# Changing a nanobody against a Vibrio vulnificus LprI-like protein

The target is the lysozyme inhibitor LprI-like N-terminal domain-containing protein of Vibrio vulnificus.

Target sequence: MVNKILILLIIIYPRISYSIDNPDSPDYIANFTELSERYENEINNSKVNNVEILNAYNEYMLFLDEELNKSFLILKKKMTSENFLKLQQSQRQWILYRDMEFKLIESNWTRNNFGSSYRLSQFSYKSSVIKNRVIQLYYYANNY

Starting nanobody, numbered sequentially along the chain: EVQLVESGGGLVQAGGSLRLSCVASGIEFSNFALAWYRQPPGNERDWVATIRKFGTSYADSVKGRFTVSRDNAKNTLYLQMNSLEPEDTATYYCWDKLDEIWGQGTLVTVSS

Folding the sequences together gives this model.
Amino acid sequence: MVNKILILLIIIYPRISYSIDNPDSPDYIANFTELSERYENEINNSKVNNVEILNAYNEYMLFLDEELNKSFLILKKKMTSENFLKLQQSQRQWILYRDMEFKLIESNWTRNNFGSSYRLSQFSYKSSVIKNRVIQLYYYANNY
Amino acid sequence: EVQLVESGGGLVQAGGSLRLSCVASGIEFSNFALAWYRQPPGNERDWVATIRKFGTSYADSVKGRFTVSRDNAKNTLYLQMNSLEPEDTATYYCWDKLDEIWGQGTLVTVSS
């Protein structure tokens, strides 16, 4: 509870230290991984109640989407305009990939062929797709 | 050429409603982040609302009164504005975050 509240307050009230870069470069990957693991642990600990698990995944997907957006904006501030145009093109292709991968996940892991826990598999695979991209973008940001 | 074109602005009395549209041409709207901003006369642009794949968010001043949505088949972003107040008077702009493209704006005037 307290850690989630503190994390949410930082996210909700971003004194937006990320728009005012730390010159010694924060460890974006370590910070993101710590928060991501807390969400995943909360999901694993909530397995008793399907409604609670689905709510936890919705919060996690919102967090991942926020981090995707934040990492993209950090790179905009760090990159030259020319290289940022290439990032925009790369991100557009990744969005197409994400959406197609989500369709694959939704069609392949269903109640009929995976049983009643099929939504847990779908959310796990979807969150991994986004998480991996966020890690990649924060990896780039760490090396500026 | 890539363009975003806003429409649906006009003069409306306080308490009224308008629906703004933003149509993209030359590019499909990304399924990333799209936003509405507004610029009151003599002021800077203020964020109004954002739609992303997983949710929407609103500025406190419009929450509960405005709704952002999109229609991918029409390549169109919408802003439904209800319970309009004179303080909502502004030029409204759509913004494609991924491509960093602004529209030309549509003027909304709310009379008391």
């Amino acid at each position: 509870m307290v850690n989630k509240i503190l994390i949410l307050l930082i996210i909700i009230y971003p004194r937006i230290s990320y728009s005012i870069d730390n010159p010694d470069s924060p460890d974006y990957i370590a910070n993101f991984t710590e928060l991501s693991e807390r969400y995943e642990n909360e999901i694993n600990n909530s397995k008793v109640n399907n409604v609670e698990i689905l709510n936890a995944y919705n919060e996690y997907m919102l967090f991942l989407d926020e981090e995707l957006n934040k990492s993209f904006l950090i790179l905009k501030k760090k990159m030259t305009s020319e290289n940022f145009l290439k990032l925009q093109q790369s991100q557009r292709q990744w969005i197409l990939y994400r959406d197609m991968e989500f369709k694959l996940i939704e069609s392949n892991w269903t109640r009929n062929n995976f049983g009643s826990s099929y939504r847990l598999s779908q959310f796990s695979y979807k969150s991994s797709v986004i998480k991996n991209r966020v890690i990649q973008l924060y990896y780039y940001a760490n090396n500026y | 050429e890539v363009q975003l074109v806003e429409s649906g602005g006009g003069l409306v009395q306080a308490g009224g409603s308008l629906r703004l549209s933003c149509v993209a041409s030359g590019i499909e709207f990304s399924n990333f982040a799209l936003a509405w901003y507004r610029q009151p006369p003599g002021n800077e642009r203020d964020w109004v609302a954002t739609i992303r794949k997983f949710g929407t968010s609103y500025a406190d001043s419009v929450k509960g009164r405005f709704t952002v949505s999109r229609d991918n088949a029409k390549n169109t972003l919408y802003l439904q504005m209800n319970s309009l107040e004179p303080e909502d008077t502004a030029t409204y702009y759509c913004w494609d975050k991924l491509d960093e493209i602004w529209g030309q704006g549509t003027l909304v005037t709310v009379s008391s």

All structures and outcomes here are computed, not measured, and come from assessing the predicted binding interface.

## S to T at position 30, L to F at position 98

Q: The reference, meaning the best design so far, is the starting nanobody. Its S30 in CDR1 grazes target R92. Its L98 in CDR3 rests against target F72, Q91 and R92 and makes a backbone hydrogen bond to Q88. With T30 and F98, is the candidate predicted to bind less or more avidly?

A: Far less avidly, and the prediction finds no reliable placement for it. The phenylalanine ring may crowd the leucine's site, but neither change is tested alone. Both are dropped.

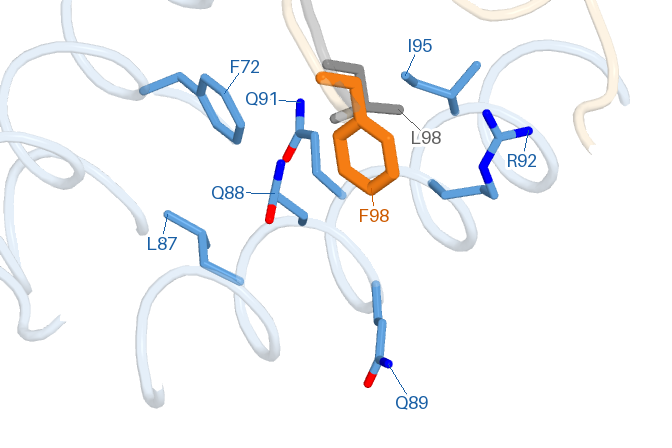
L to F at position 98, overlaid on the earlier pose near target F72, Q88, Q91 and R92, with the old side chain gray, the new one orange and target residues blue. Dashes in these pictures mark polar contacts in a single prediction; the text goes by what most predictions agree on, which may be fewer bonds.

## E to G at position 100

Q: Binder E100 in CDR3 lies against target K76 and F84 and forms a salt bridge with K76. Where does the glycine candidate stand in predicted binding?

A: Behind the reference. G100 only brushes target Q88, and a new contact between binder L98 and target I95 does not compensate. Removing the side chain and its charge pairing is the likely cost. E100 stays.

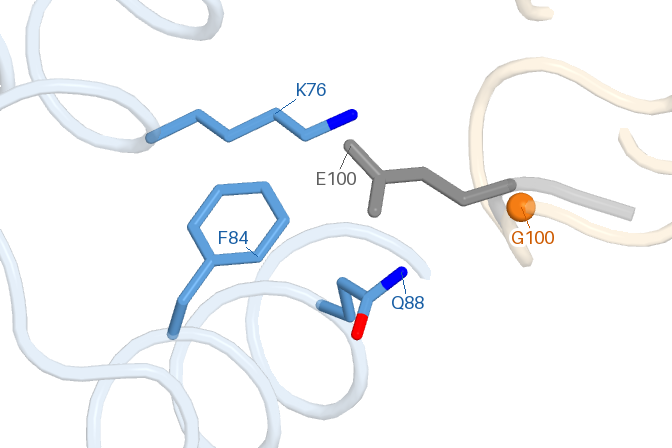
E to G at position 100, with target K76, F84 and Q88.

## F to P at position 54

Q: Binder F54 in CDR2 nestles among target M61, D65, F102 and I130. Which direction does predicted binding move with proline?

A: Sharply downward, with no dependable binding pose. Proline probably cannot cover this largely hydrophobic patch, and its rigid backbone may distort the loop. F54 stays.

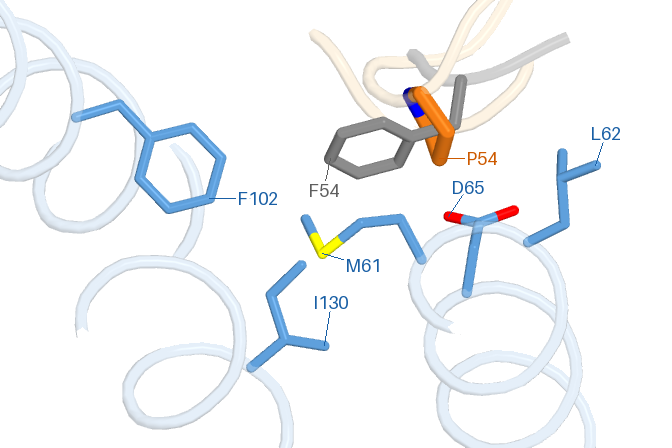
F to P at position 54, with target M61, D65, F102 and I130.

## N to R at position 31, F to M at position 54

Q: Binder N31 in CDR1 makes a backbone hydrogen bond to target R98 and another hydrogen bond to target D99, while binder F54 covers the patch around target F102. Are R31 and M54 good or bad news for predicted binding?

A: Very bad news, and the modelled placement is uncertain. Arginine could be repelled by target R98, and flexible methionine may fill the patch less well than a ring. Either could be responsible, and both are discarded.

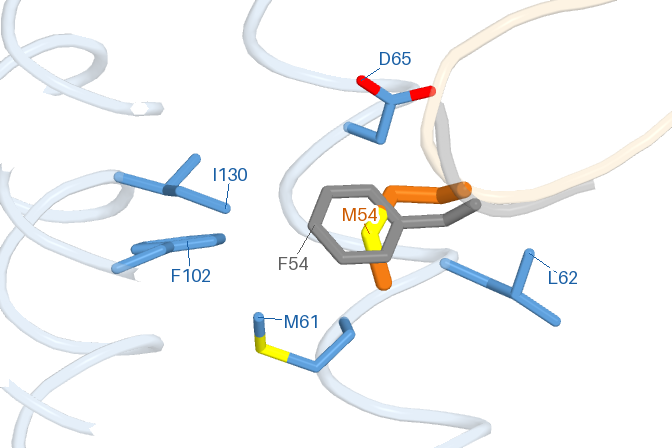
F to M at position 54, overlaid on the earlier pose, with target M61, D65, F102 and I130.

## E to N at position 28, K to W at position 53

Q: Binder E28 in CDR1 has a backbone hydrogen bond to target R92. Binder K53 in CDR2 touches target F102 and the like-charged R98 and forms a salt bridge with target D99. Is the candidate with N28 and W53 expected to bind less or more avidly?

A: Much less avidly, with no trustworthy pose to inspect. Tryptophan may be too bulky here, though losing a negative charge near target R92 could also matter. Neither change is kept.

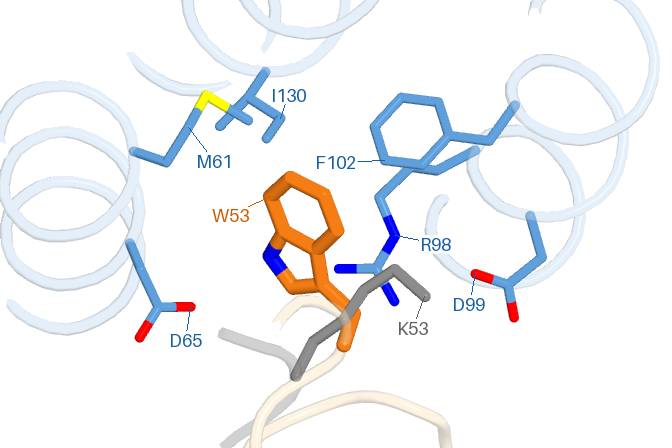
K to W at position 53, with target D65, R98, D99 and F102.

## R to Y at position 52

Q: Binder R52 in CDR2 lies against target D65 and forms a salt bridge with it. Where does tyrosine put predicted binding relative to the reference?

A: Ahead of it. Y52 spreads across target L62, D65, E66 and N69, and binder K53 and F54 gain backbone hydrogen bonds to target D65. The ring seems to fit this stretch of helix better, while freeing the aspartate to meet the loop backbone. This candidate becomes the reference.

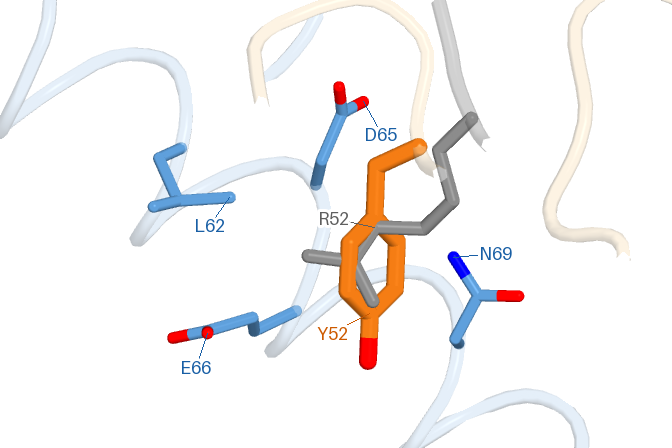
R to Y at position 52, with target L62, D65, E66 and N69.

## F to I at position 32, L to M at position 98

Q: Binder F32 in CDR1 sits among target L68, N69, F72, Q91 and I95, and binder L98 adjoins it against target F72, Q91 and R92. Which way does predicted binding move with I32 and M98?

A: Steeply downward, and the model cannot place the candidate with confidence. Both replacements are hydrophobic, so shape probably matters at one or both sites. The reference is unchanged.

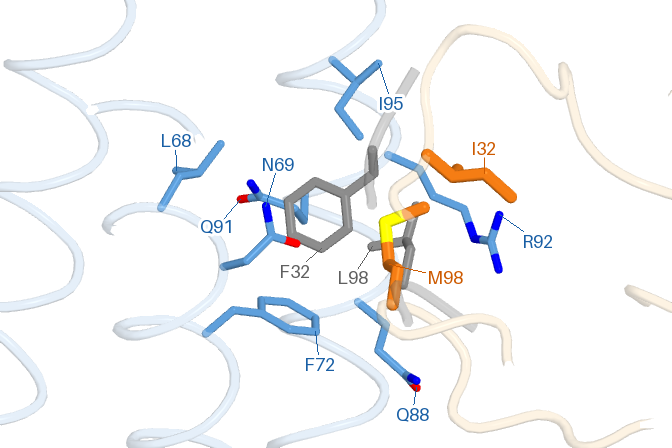
F to I at position 32 and L to M at position 98, with target L68, F72, Q91, R92 and I95.

## F to N at position 32

Q: Now only binder F32, which lies between target L68, F72 and I95, changes. May I ask whether asparagine is good or bad news for predicted binding?

A: Very bad news. N32 retains just a faint touch on target I95. A small polar side chain probably leaves the hydrophobic site unfilled. F32 stays.

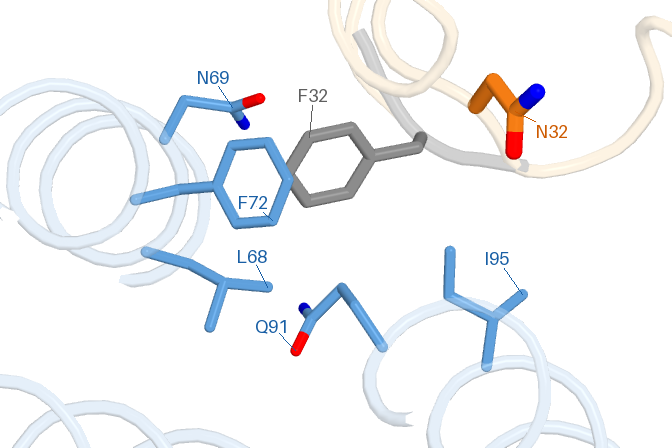
F to N at position 32, with target L68, N69, F72, Q91 and I95.

## K to R at position 53

Q: Binder K53 touches target R98 and F102, pairs with target D99 and has a backbone hydrogen bond to target D65. Is the arginine candidate predicted to bind less or more avidly?

A: About equally avidly. R53 keeps these interactions except the contact with F102. Either long, positive side chain apparently serves, and K53 is retained.

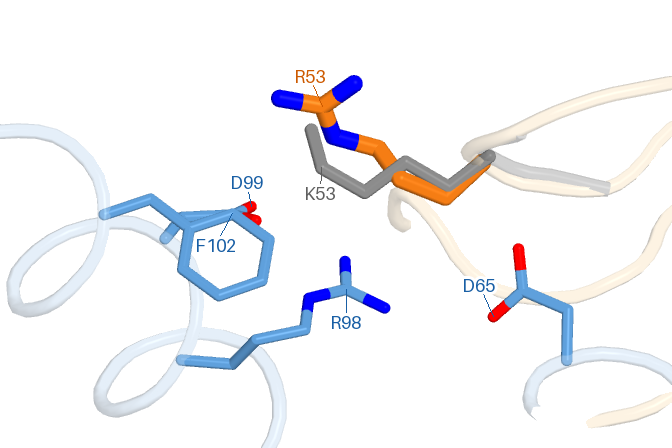
K to R at position 53, with target D65, R98, D99 and F102.

## N to D at position 31, E to D at position 100

Q: Binder N31 hydrogen bonds to target R98 and D99, and binder E100 meets target F84 and pairs with K76. With aspartate at both positions, where does predicted binding stand?

A: Ahead of the reference. D31 forms a salt bridge with target R98, although it sits near the like-charged target D99. D100 keeps the K76 bridge but leaves F84. Binder A33 now touches target N69 and binder W95 touches target L73, while binder K53 loses its bridge to target D99.

The gain may come from the new charge pair or from a subtly different fit, so neither change gets sole credit. Both enter the reference.

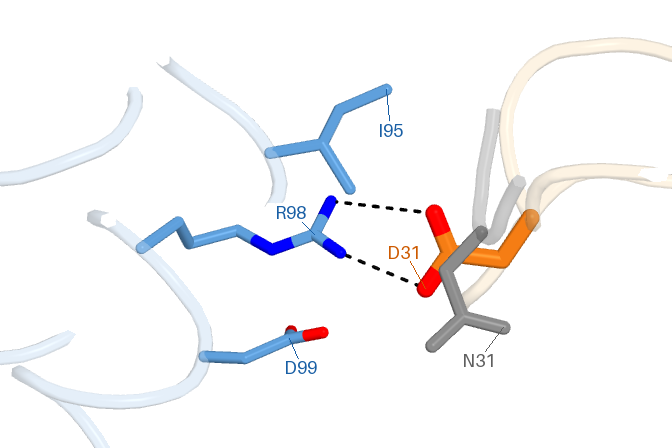
N to D at position 31, with target I95, R98 and D99.

## D to V at position 31

Q: Binder D31 pairs with target R98 while lying close to target D99. Which direction does predicted binding move with valine?

A: It stays about flat. V31 makes a backbone hydrogen bond to target R98, and binder K53 regains its salt bridge with target D99. One charge pair seems to substitute for the other, so an acid is apparently optional here. D31 remains.

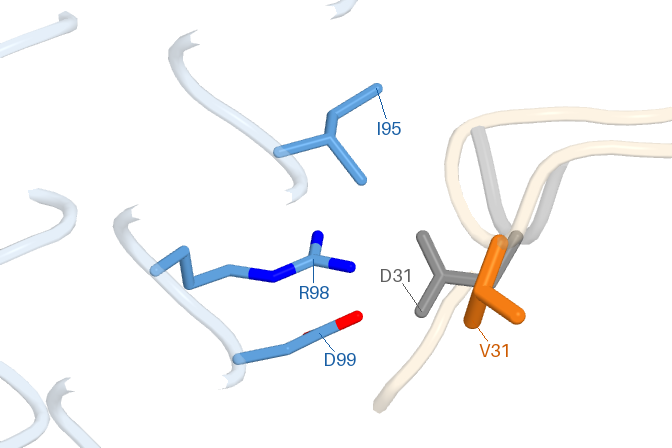
D to V at position 31, with target I95, R98 and D99.

## A to G at position 33

Q: Binder A33 in CDR1 rests against target N69. Is glycine good or bad news for predicted binding?

A: Good news. G33 makes a backbone hydrogen bond to target N69, binder S57 gains a hydrogen bond to target E66, and binder K97 touches target L73. Removing the methyl group probably lets the binder settle closer to the helix. This candidate is the new reference.

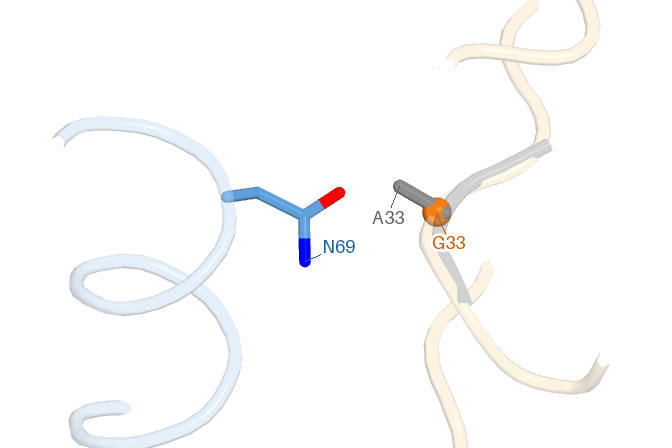
A to G at position 33, with target N69.

## K to V at position 53, T to N at position 56

Q: In CDR2, binder K53 lies along target R98 and F102 with a backbone hydrogen bond to D65, and binder T56 skims target L62. With V53 and N56, is the candidate expected to bind less or more avidly?

A: Less avidly. V53 keeps only the backbone bond, N56 still skims target L62, and binder D31 loses its salt bridge with target R98. Valine's short reach is a plausible cause, though the changes are not separated. Both are dropped.

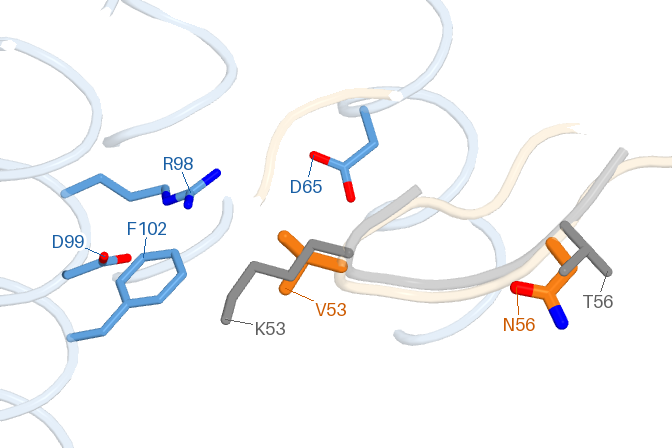
K to V at position 53 and T to N at position 56, with target D65, R98, D99 and F102.

## G to A at position 55

Q: Binder G55 in CDR2 makes only slight contact with target L62. Where does the alanine candidate stand in predicted binding?

A: Far behind the reference. A55 presses on target L62, and binder K53 loses contact with target F102. These small shifts hardly explain so large a fall. The turn may need a backbone shape that glycine adopts more easily. G55 stays.

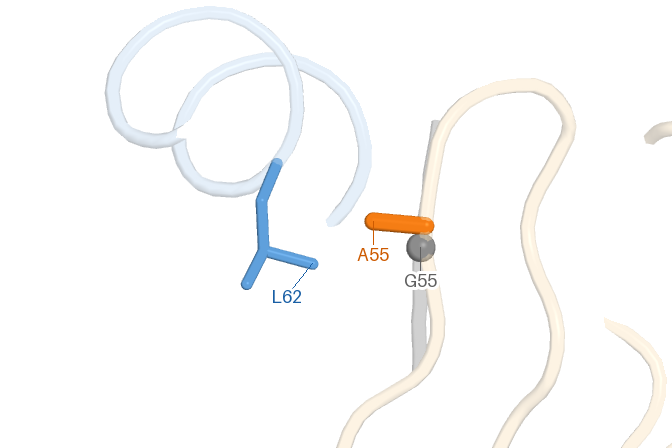
G to A at position 55, with target L62.

## G to L at position 33

Q: Binder G33 hydrogen bonds to target N69 through its backbone. Which way does predicted binding move with leucine?

A: Sharply downward. L33 lies against target N69, and the backbone bond disappears. Binder F32 loses target N69, binder S57 loses target E66, and binder K97 trades target L73 for a hydrogen bond to N69. Binder K53 recovers its bridge to target D99, to little avail. Since alanine also trails glycine, a side chain here probably props the surfaces apart. G33 stays.

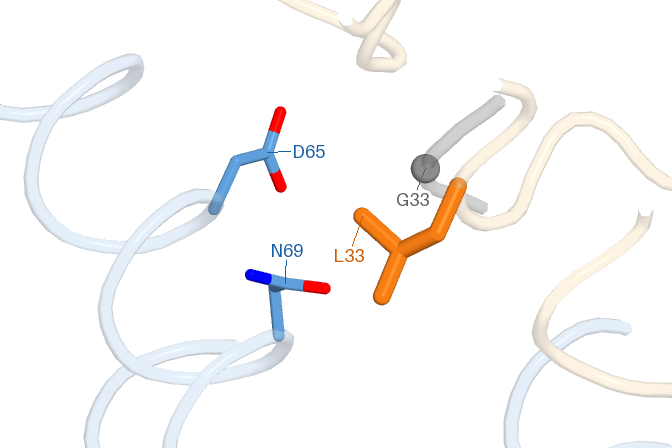
G to L at position 33, with target D65 and N69.

## Y to R at position 52

Q: Binder Y52 covers target L62, D65, E66 and N69. Is restoring the original arginine good or bad news for predicted binding?

A: Very bad news. R52 touches target D65 and N69 and restores the D65 salt bridge. Binder F32 gains a backbone hydrogen bond to target N69, but those from binder G33 to N69 and from binder K53 and F54 to D65 vanish. The salt bridge again seems worth less than the fit tyrosine allows. Y52 stays.

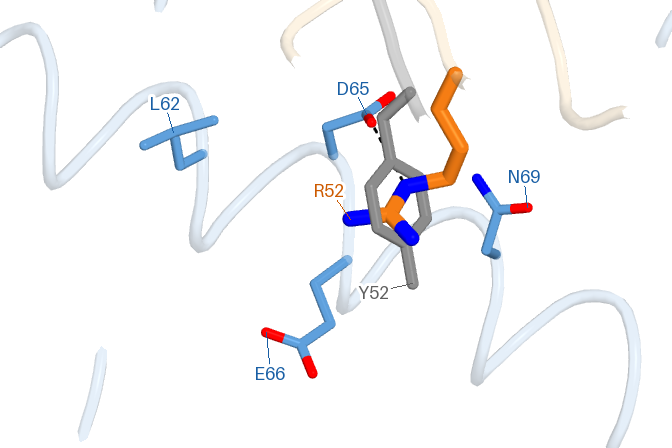
Y to R at position 52, with target L62, D65, E66 and N69.

## The resulting design

The best design carries N to D at position 31, A to G at position 33, R to Y at position 52 and E to D at position 100. It is predicted to bind far better than the starting nanobody, with a confidently modelled interface.

Final sequence: EVQLVESGGGLVQAGGSLRLSCVASGIEFSDFGLAWYRQPPGNERDWVATIYKFGTSYADSVKGRFTVSRDNAKNTLYLQMNSLEPEDTATYYCWDKLDDIWGQGTLVTVSS

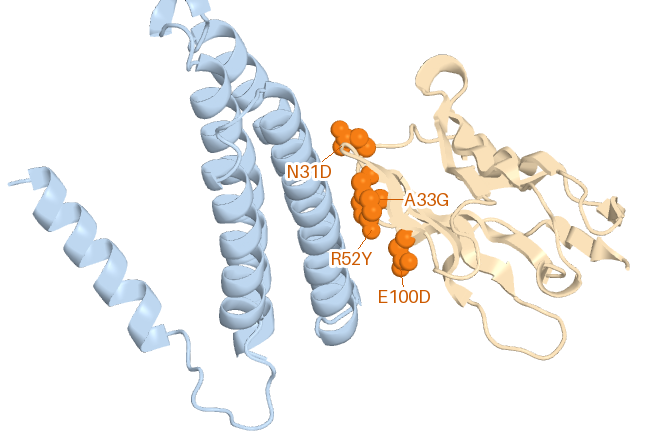
The whole final complex, with the target pale blue, the binder pale orange and the side chains that differ from the start as orange spheres.

## What this target wants from a binder

The predictions favor close-fitting hydrophobic and aromatic side chains against the target's helices. Binder F32 and L98 flank target F72, binder F54 covers target M61, F102 and I130, and binder Y52 spans target L62 to N69. The evidence for L98 is less direct, since it changes only alongside other residues.

They also favor glycine at binder positions 33 and 55, and backbone hydrogen bonds to target D65 and N69. Binder position 100 suits an acid facing target K76, and binder D99, never varied, pairs with target R92. Position 53 accepts lysine or arginine, and position 31 accepts aspartate or valine.

The models argue against a small polar residue at 32, proline at 54, added bulk at 33 or 55, and glycine at 100. They also disfavor arginine at 52, whose salt bridge appears to cost the broader contact and backbone bonding seen with tyrosine.